Mutating a minibinder against a peptidoglycan-associated protein

A phenylalanine on a strand of the target stood out at this site, an aromatic ring in a surface otherwise rich in charged side chains. The target was a peptidoglycan-associated protein from an unclassified Candidatus Sumerlaeota bacterium, and the binder was a helical minibinder of 68 residues. All structures here were computer models, and every binding outcome was predicted from them, not measured.

Target sequence: METQPPTVGEITPPPVPAPVPTPEPRVVAPEKEEPVAPRPQQAPKVEEALRTVYFDYDSSVLREDARRILDRNIDWLKLHPDVRVQIEGHCDERGTEEYNLHLGDRRANSVKRYLANGGIDPSRLFTISYGEERPVDPGHDESAWSKNRRGQFSRY

Starting binder sequence: NKRKERRREIREIMREFERDYYFNNFTKPGFTIEKWLEDYEKFFKENFGPEDEEYFKKMKKRLEFRLQ

Co-folded model of the target and the binder:
Amino acid sequence: METQPPTVGEITPPPVPAPVPTPEPRVVAPEKEEPVAPRPQQAPKVEEALRTVYFDYDSSVLREDARRILDRNIDWLKLHPDVRVQIEGHCDERGTEEYNLHLGDRRANSVKRYLANGGIDPSRLFTISYGEERPVDPGHDESAWSKNRRGQFSRY
Amino acid sequence: NKRKERRREIREIMREFERDYYFNNFTKPGFTIEKWLEDYEKFFKENFGPEDEEYFKKMKKRLEFRLQ
């Protein structure tokens, strides 16, 4: 039975269960499927090239695994300097809608700052928060929530 | 809930404006946060009515925080 999210004025994060890991990117299969010519004429698909990063409950701090993913994303963005991207902050369903809109903003901003510190021109990076609006898994347990707490990329 | 659904609709429209405005204007001479906020409010008033003004104030505050 799912408890009602707290209707708080000032964001009191709900209690967290024991340290359940956020999902590691389980799909570690070699996504490298580019055996052919290195000279593509068209822009590559950002959603396939820039990997999603994940967050712990109620946190916008980049974990070590997220930073390693972002380092690879930085390398890709340097190889494709004309690409401009939207950095989307997303949350699981717990908390108020307004709380999660702000948390998503903080998550997207954490990602943007990391990329910029890594040498990506901020003019290529737009942050946006979807809060809890766009779950990748609409379930009501940690298995779903861990997939929803994320920083995701799309091309402008 | 009709209010929640309305607010999501407003957010989607305003997000498109924010994104397009950023990428088309951020590097141009004359860009300022003040001008962005003015144009953000103008766009809202052109597309929505007075019944949405309470929510607009929340959205504007969030944008102001992000632009710092």

That phenylalanine was the target's F126. The binder's first helix lay across it and reached toward the target's E97 and E133, while its third helix faced the target helix bearing L101, H102 and D105. Each mutant was compared with the working design, the best-ranked binder at that point. Below, mutated residues always belong to the binder, and the residues they touch belong to the target.

The first mutant was R62->Y + R66->K. Both arginines formed salt bridges with D105, and R62 also lay against L101 and H102. The predicted verdict was neutral for binding, so the starting design stayed. The binder settled differently, with Y62 touching H102 and hydrogen bonding to D105, and K66 keeping the salt bridge. The aspartate seemed content with other polar partners.

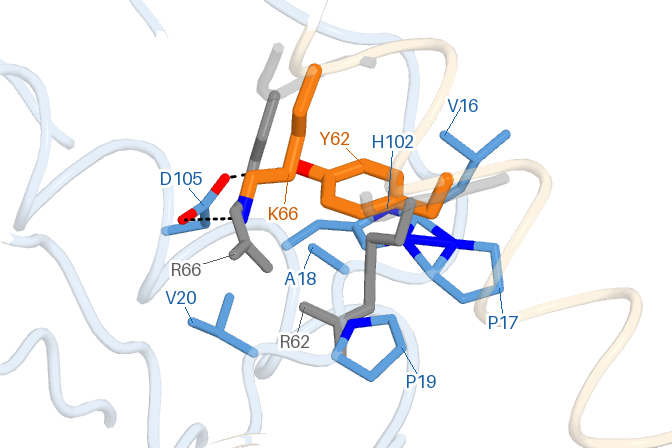
R62->Y + R66->K near target H102 and D105, with the old binder laid onto the new pose, old side chains gray, new ones orange and target residues blue. Dashes in these pictures mark polar contacts in a single prediction; some don't hold up in repeat predictions, and the text doesn't count them.

Next came R19->K + F23->Y. R19 hydrogen bonded to Q86 and touched F126 and Y156, while F23 nestled among R84, R124, L125, F126 and Y156. The predicted effect on binding was detrimental. The binder moved, K19 kept only Y156, and Y23 kept only R84 and Y156. The added hydroxyl may have fitted this niche poorly, though the lysine could share the blame.

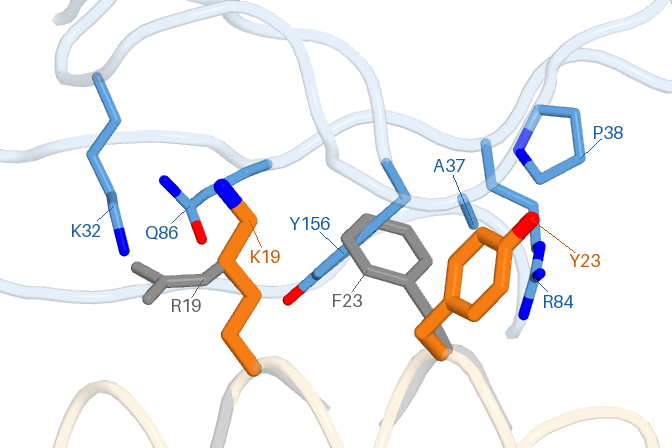
R19->K + F23->Y near target R84, Q86 and Y156, with the old binder laid onto the new pose.

In T27->S + K58->F, the loop residue T27 only grazed S123, and K58 in the third helix had no lasting partner. Edited this way, the binder was predicted to bind more strongly, and it became the working design. S27 still only grazed S123, but F58 lay against E98, L101 and H102. The binder's R7 also gained a salt bridge with E98, and its F65 reached D105. A ring covering the exposed leucine was the likelier cause, although neither mutation was tested alone.

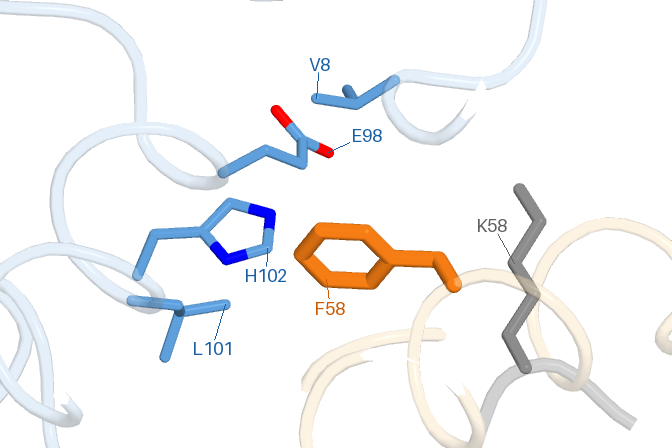
K58->F beside target E98, L101 and H102.

E54->Y + R62->L paired a position that made no regular contact with the arginine spanning L101, H102 and D105. With these mutations, the binder was expected to bind worse. It shifted on the target, Y54 found no partner, and L62 touched only H102. Leucine cannot pair with a carboxylate, so losing the link to D105 probably mattered.

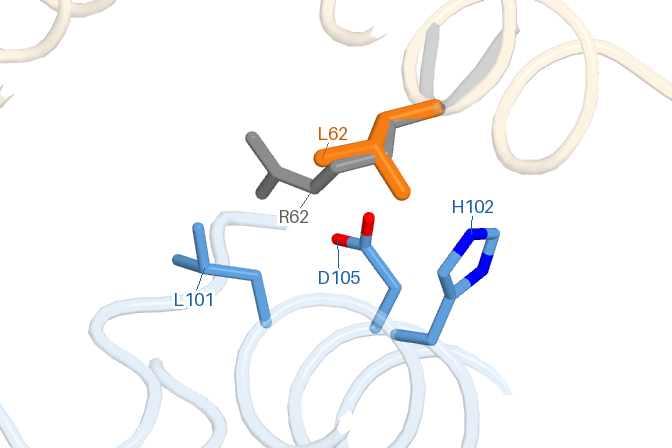
R62->L near target L101, H102 and D105, with the old binder laid onto the new pose.

R15->Y + F58->M altered both contacting helices. R15 touched I128 and Y130, hydrogen bonded to the S129 backbone and paired with E133, while F58 covered E98, L101 and H102. The modelled binding verdict was neutral, and neither mutation was kept. Y15 gave up the salt bridge but preserved the backbone bond and lay along I128, S129 and Y130. M58 touched only E98. The tyrosine's fit may have offset those losses.

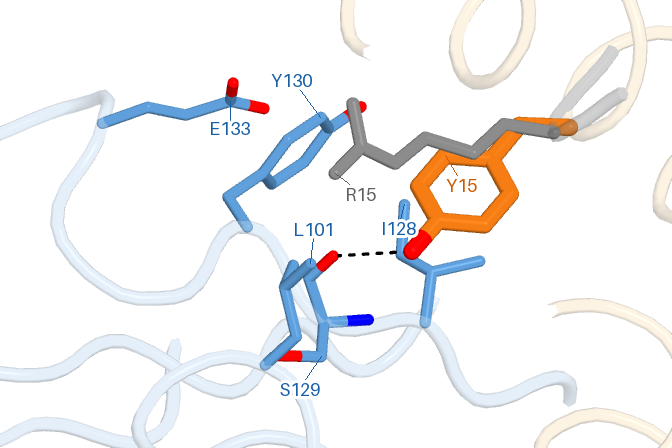
R15->Y beside target I128, S129, Y130 and E133.

F23->I + E54->K changed the ring seated among R84, R124, L125, F126 and Y156, along with a glutamate that had no partner. The pair rendered the binder far less potent at binding in the prediction. I23 reached only Y156, K54 engaged nothing, and the binder's D20 lost its hydrogen bond to Y156. A short, branched side chain apparently could not fill the space of a flat ring.

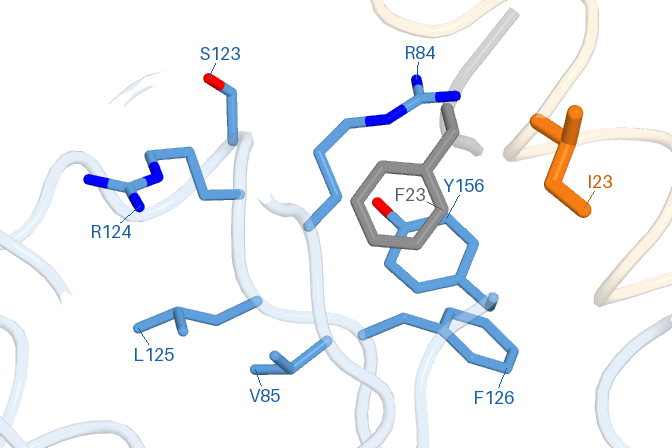
F23->I among target R84, R124, L125, F126 and Y156.

In R8->H + R19->V, R8 had rested against E133, and R19 had contacted Q86, F126 and Y156. This variant was predicted to be strongly destabilizing for binding. It could not be placed reliably on the target, so no new contacts could explain the result. Valine's branching suits helices poorly, but the histidine might equally have been responsible.

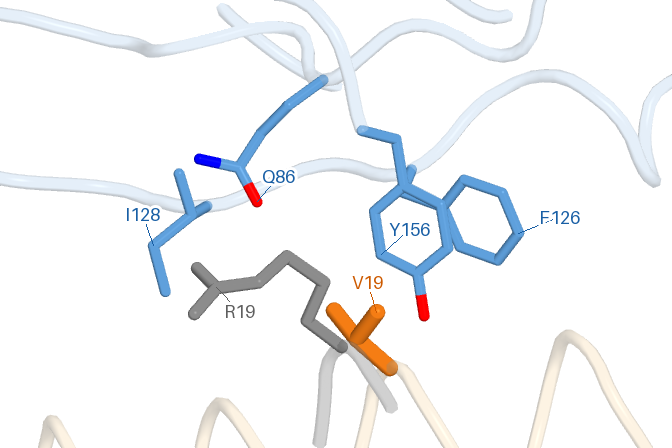
R19->V near target Q86, F126, I128 and Y156.

D20->E + R62->M lengthened the aspartate that hydrogen bonded to Y156 and replaced the arginine paired with D105. The computed effect on binding was detrimental. E20 kept its hydrogen bond and M62 still touched L101 and H102, but the salt bridge was gone and the binder's F23 slipped off L125. Since leucine had fared similarly and tyrosine had been tolerated, position 62 seemed to need a polar group for D105.

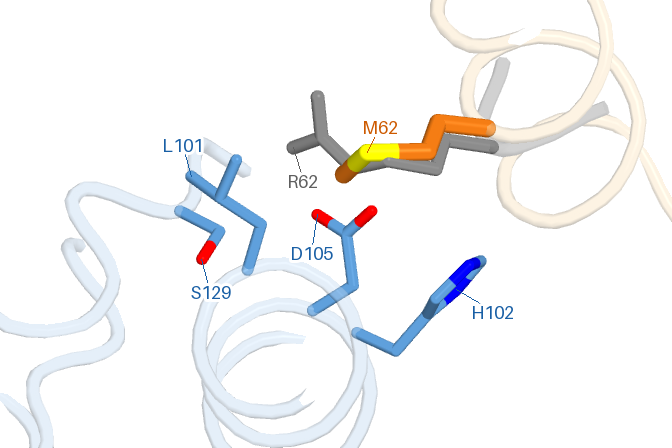
R62->M beside target L101, H102 and D105.

E18->R + E54->Q reversed the charge of a residue lying against F126 and neutralized one with no regular contact. So edited, the binder was predicted to bind much less strongly. No dependable bound arrangement emerged, which left the cause open. One possibility was that another positive charge disturbed a helix already crowded with arginines.

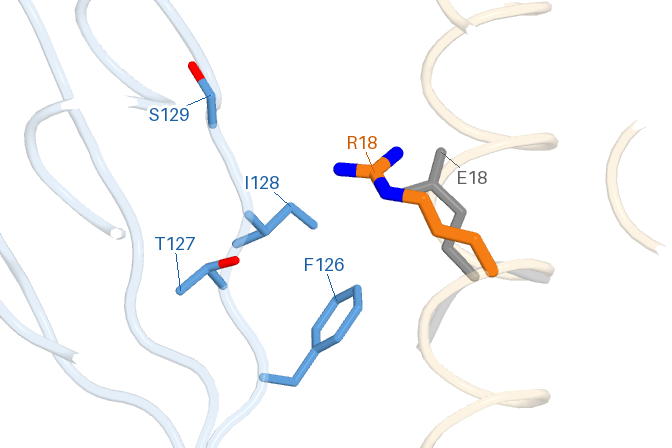
E18->R near target F126, T127, I128 and S129, with the mutant laid onto the earlier design's pose.

R11->H + R66->Y exchanged two arginines. R11 bridged E97 and E133 and touched L101, while R66 paired with D105 and hydrogen bonded to the T127 backbone. Once these were made, the binder was expected to bind worse. H11 kept L101 and hydrogen bonded to E133, and Y66 turned to hydrogen bond with H102, displacing or accompanying a loss of the binder's F65 from D105 and R106. Neutral hydrogen bonds were probably a poor trade for salt bridges on this acidic surface.

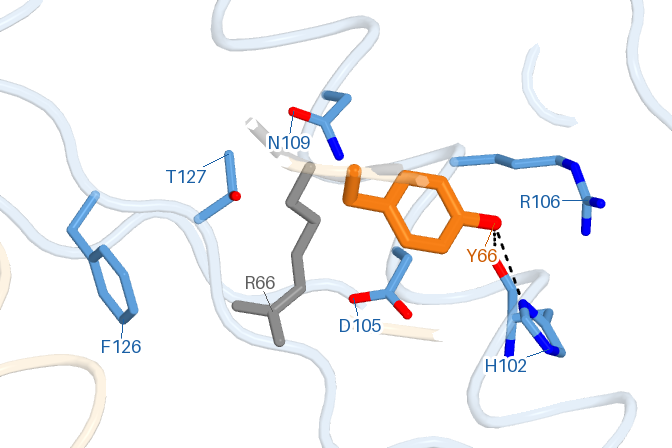
R66->Y near target H102, D105, R106 and T127.

F23->M + F58->Y changed the ring beside F126 and its neighbors, and the ring over E98, L101 and H102. Here the predicted binding verdict was highly unfavorable. M23 retained only Y156, and the binder's D20 and Y22 lost their hydrogen bonds to Y156 and K112. Y58 left L101, touching the target's I11 and bonding to the E98 backbone. The resemblance to the isoleucine mutant suggested that F23 also held its neighbors in place.

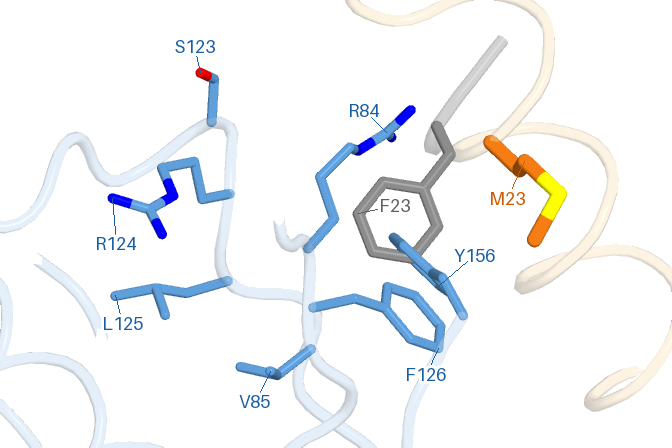
F23->M among target R84, R124, L125, F126 and Y156.

In R19->E + F58->A, the old residues were the arginine at Q86, F126 and Y156 and the ring covering L101. These mutations rendered the modelled binder much less potent at binding. Its position on the target became too uncertain to read contacts from. Uncovering L101 or placing an acid beside the binder's own E18 and D20 could each have been costly.

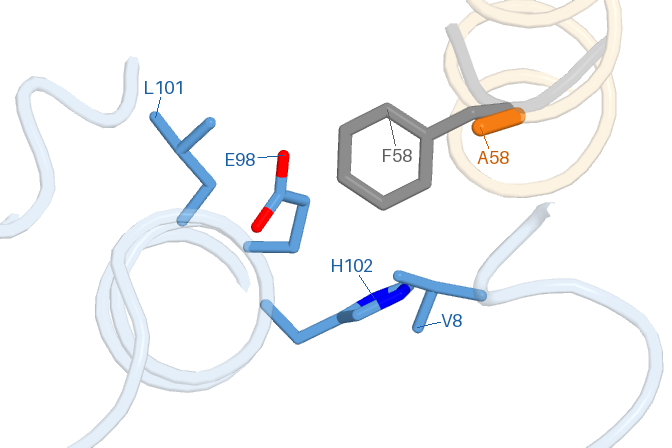
F58->A near target E98, L101 and H102, with the mutant laid onto the earlier design's pose.

R11->D + F65->E put acids in place of the arginine bridging E97 and E133 and a ring lying against D105, R106 and N109. The computed verdict was destabilizing for binding. D11 sat close to the like charge of E133, and E65 made only a hydrogen bond to H102. Turning attraction into repulsion offered a ready explanation, though the lost ring may have contributed.

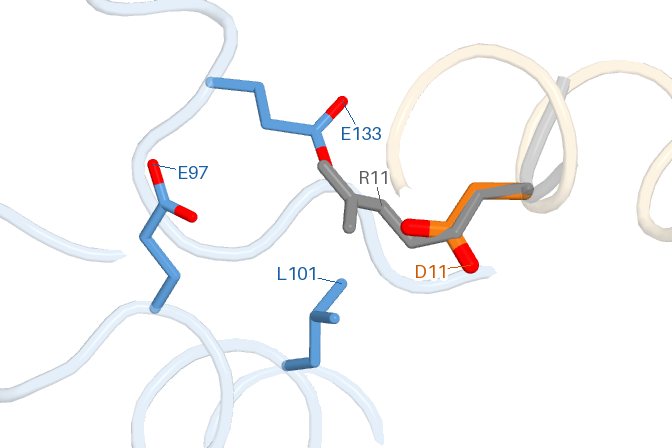
R11->D near target E97, L101 and E133.

R19->A + F26->Y trimmed the arginine that reached Q86, F126 and Y156 and added a hydroxyl to the loop ring touching S123. The predicted effect on binding was favorable, and this mutant became the working design. A19 lost Q86 but still touched both aromatic residues, Y26 stayed on S123, and the binder's W36, in the second helix, now met F126. A small, helix-friendly residue may have allowed a closer fit than lysine, valine or glutamate did, but the tyrosine's share was unknown.

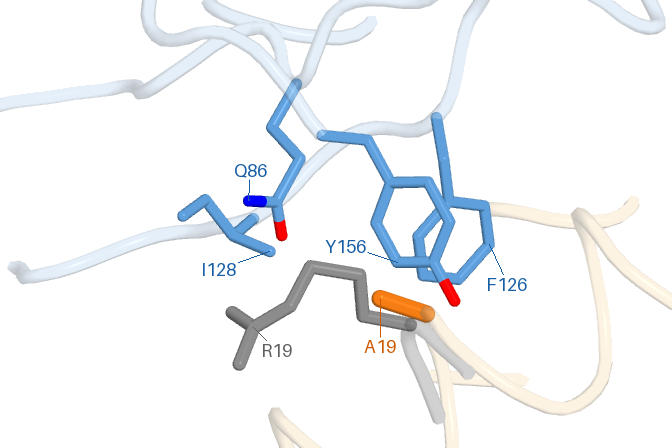
R19->A near target Q86, F126, I128 and Y156.

E16->K + E53->D changed glutamates in the first and third helices, neither in regular contact with the target. The edited binder was predicted to bind about as strongly, and the working design stood. Neither new residue found a partner, and a new salt bridge from the binder's R8 to E133 brought no clear benefit.

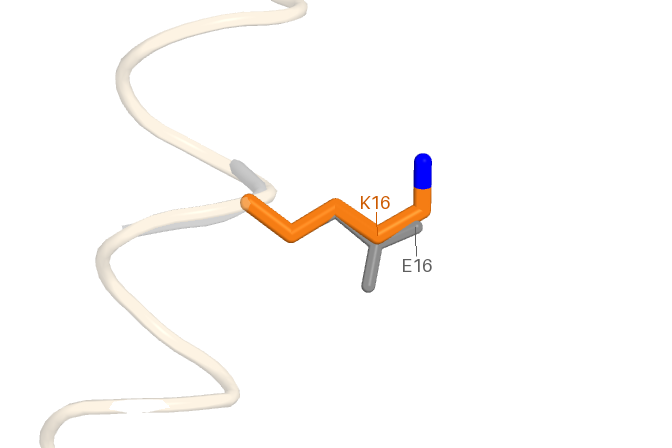
E16->K, with no target residue close enough to be drawn.

R3->K + I13->V altered first-helix residues that had no lasting hold on the target. With both made, the binder was expected to bind about equally well. K3 and V13 also stayed clear of the interface, which probably explained why these conservative swaps mattered little.

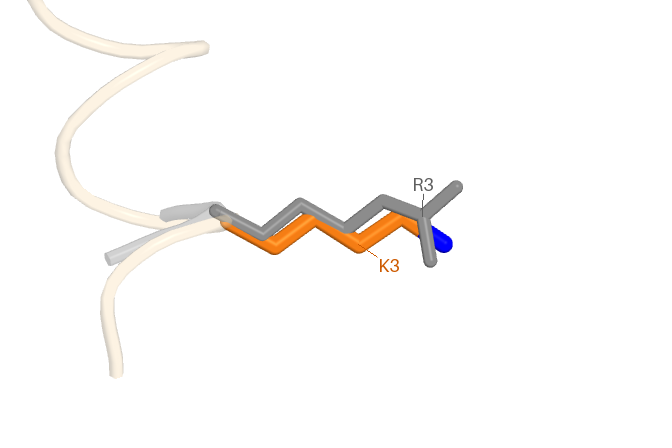
R3->K, with no target residue near enough to show.

I13->V + E16->K recombined mutations at positions without target partners. The modelled binding verdict was again neutral. Neither new side chain engaged the target, suggesting that even a charge reversal was tolerated away from the contact face.

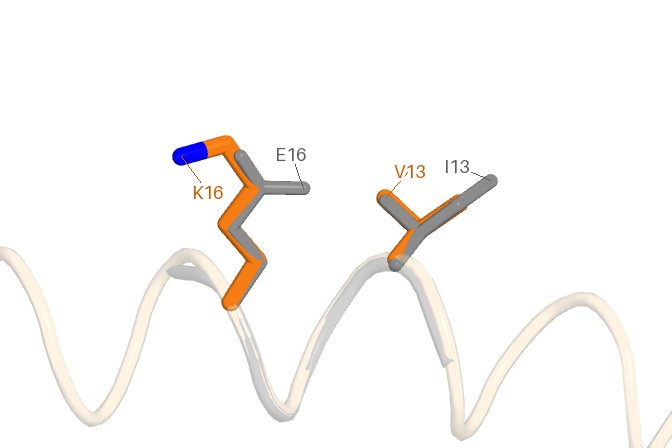
I13->V + E16->K, with the old binder laid onto the new pose and no target residue in drawing range.

E18->L + R62->E replaced the glutamate against F126 and the arginine that touched L101 and paired with D105. The change rendered the binder far less potent at binding, by prediction. L18 kept F126, but E62 contacted only H102, and the binder's F65 lost D105 and R106. An acid in place of D105's partner fitted the earlier pattern at position 62, although both mutants lacking E18 had also fared very poorly.

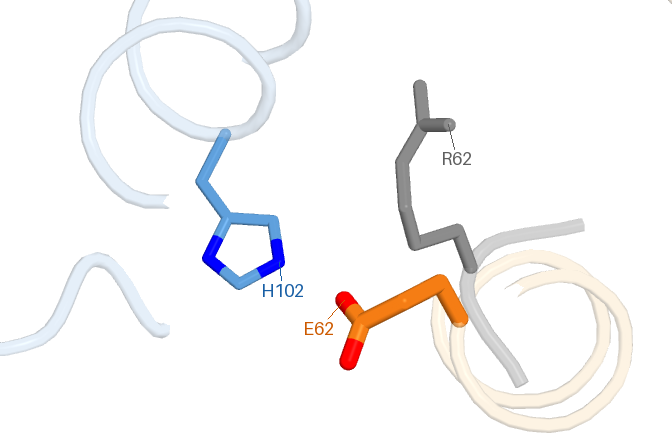
R62->E beside target H102, with the old binder laid onto the new pose.

In R15->Y + F65->Q, R15 had contacted the S129 backbone, Y130 and E133, and F65 had covered D105, R106 and N109. This variant was predicted to be neutral for binding and was not adopted. The binder repositioned, with Y15 touching I128 and keeping the backbone bond, while Q65 merely brushed H102. That bond, shared by arginine and tyrosine, may have been what counted at position 15, and the ring at 65 seemed dispensable in this pairing.

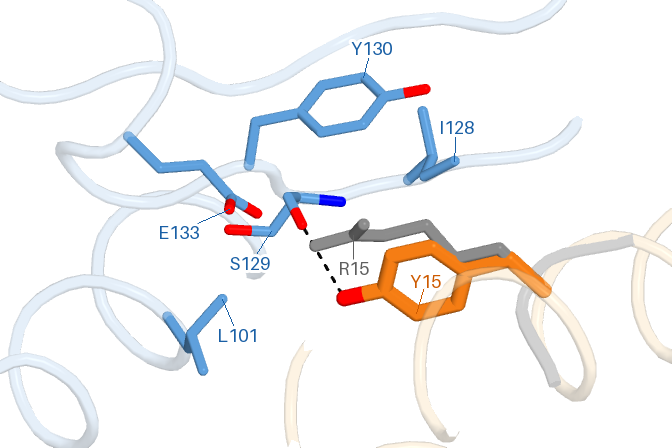
R15->Y near target I128, S129, Y130 and E133.

The best design overall carried R19->A + F26->Y + T27->S + K58->F. It was predicted to bind better than the starting design, with a confidently modelled interface.

Final binder sequence: NKRKERRREIREIMREFEADYYFNNYSKPGFTIEKWLEDYEKFFKENFGPEDEEYFKFMKKRLEFRLQ

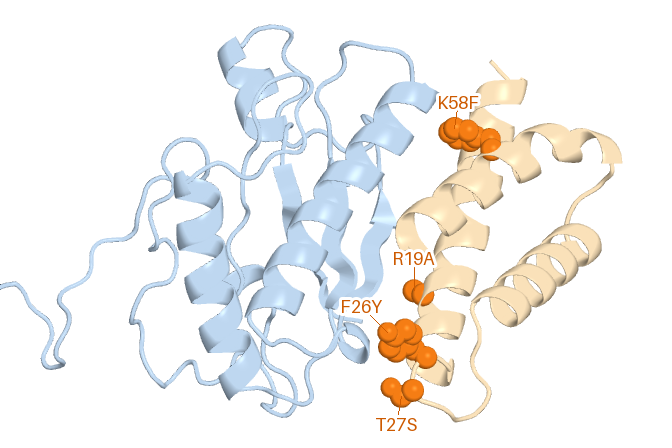
The whole final complex, with the target pale blue, the binder pale orange and side chains that differ from the start as orange spheres.

Taken together, the predictions favored aromatic cover for the target's F126 and Y156 region. Phenylalanine at binder position 23 beat every replacement tried, flanked by D20 bonding to Y156 and Y22 bonding to K112 and the nearby backbone. Alanine at 19 with tyrosine at 26 suited the same region. Against the target's L101, phenylalanine at 58 was favored, with methionine tolerated in one pairing.

On the acidic part of the site, the predictions favored arginine at binder position 11 for E97 and E133, a donor to the S129 backbone at 15, a positive charge or hydrogen bond donor for D105 at 62, and a basic residue at 66. They argued against acids at 11, 19 or 62, nonpolar side chains at 62, aliphatic ones at 23, and replacing E18. Because mutations came in pairs, these preferences remained inferences, and changes confined to positions off the interface offered no predicted gain.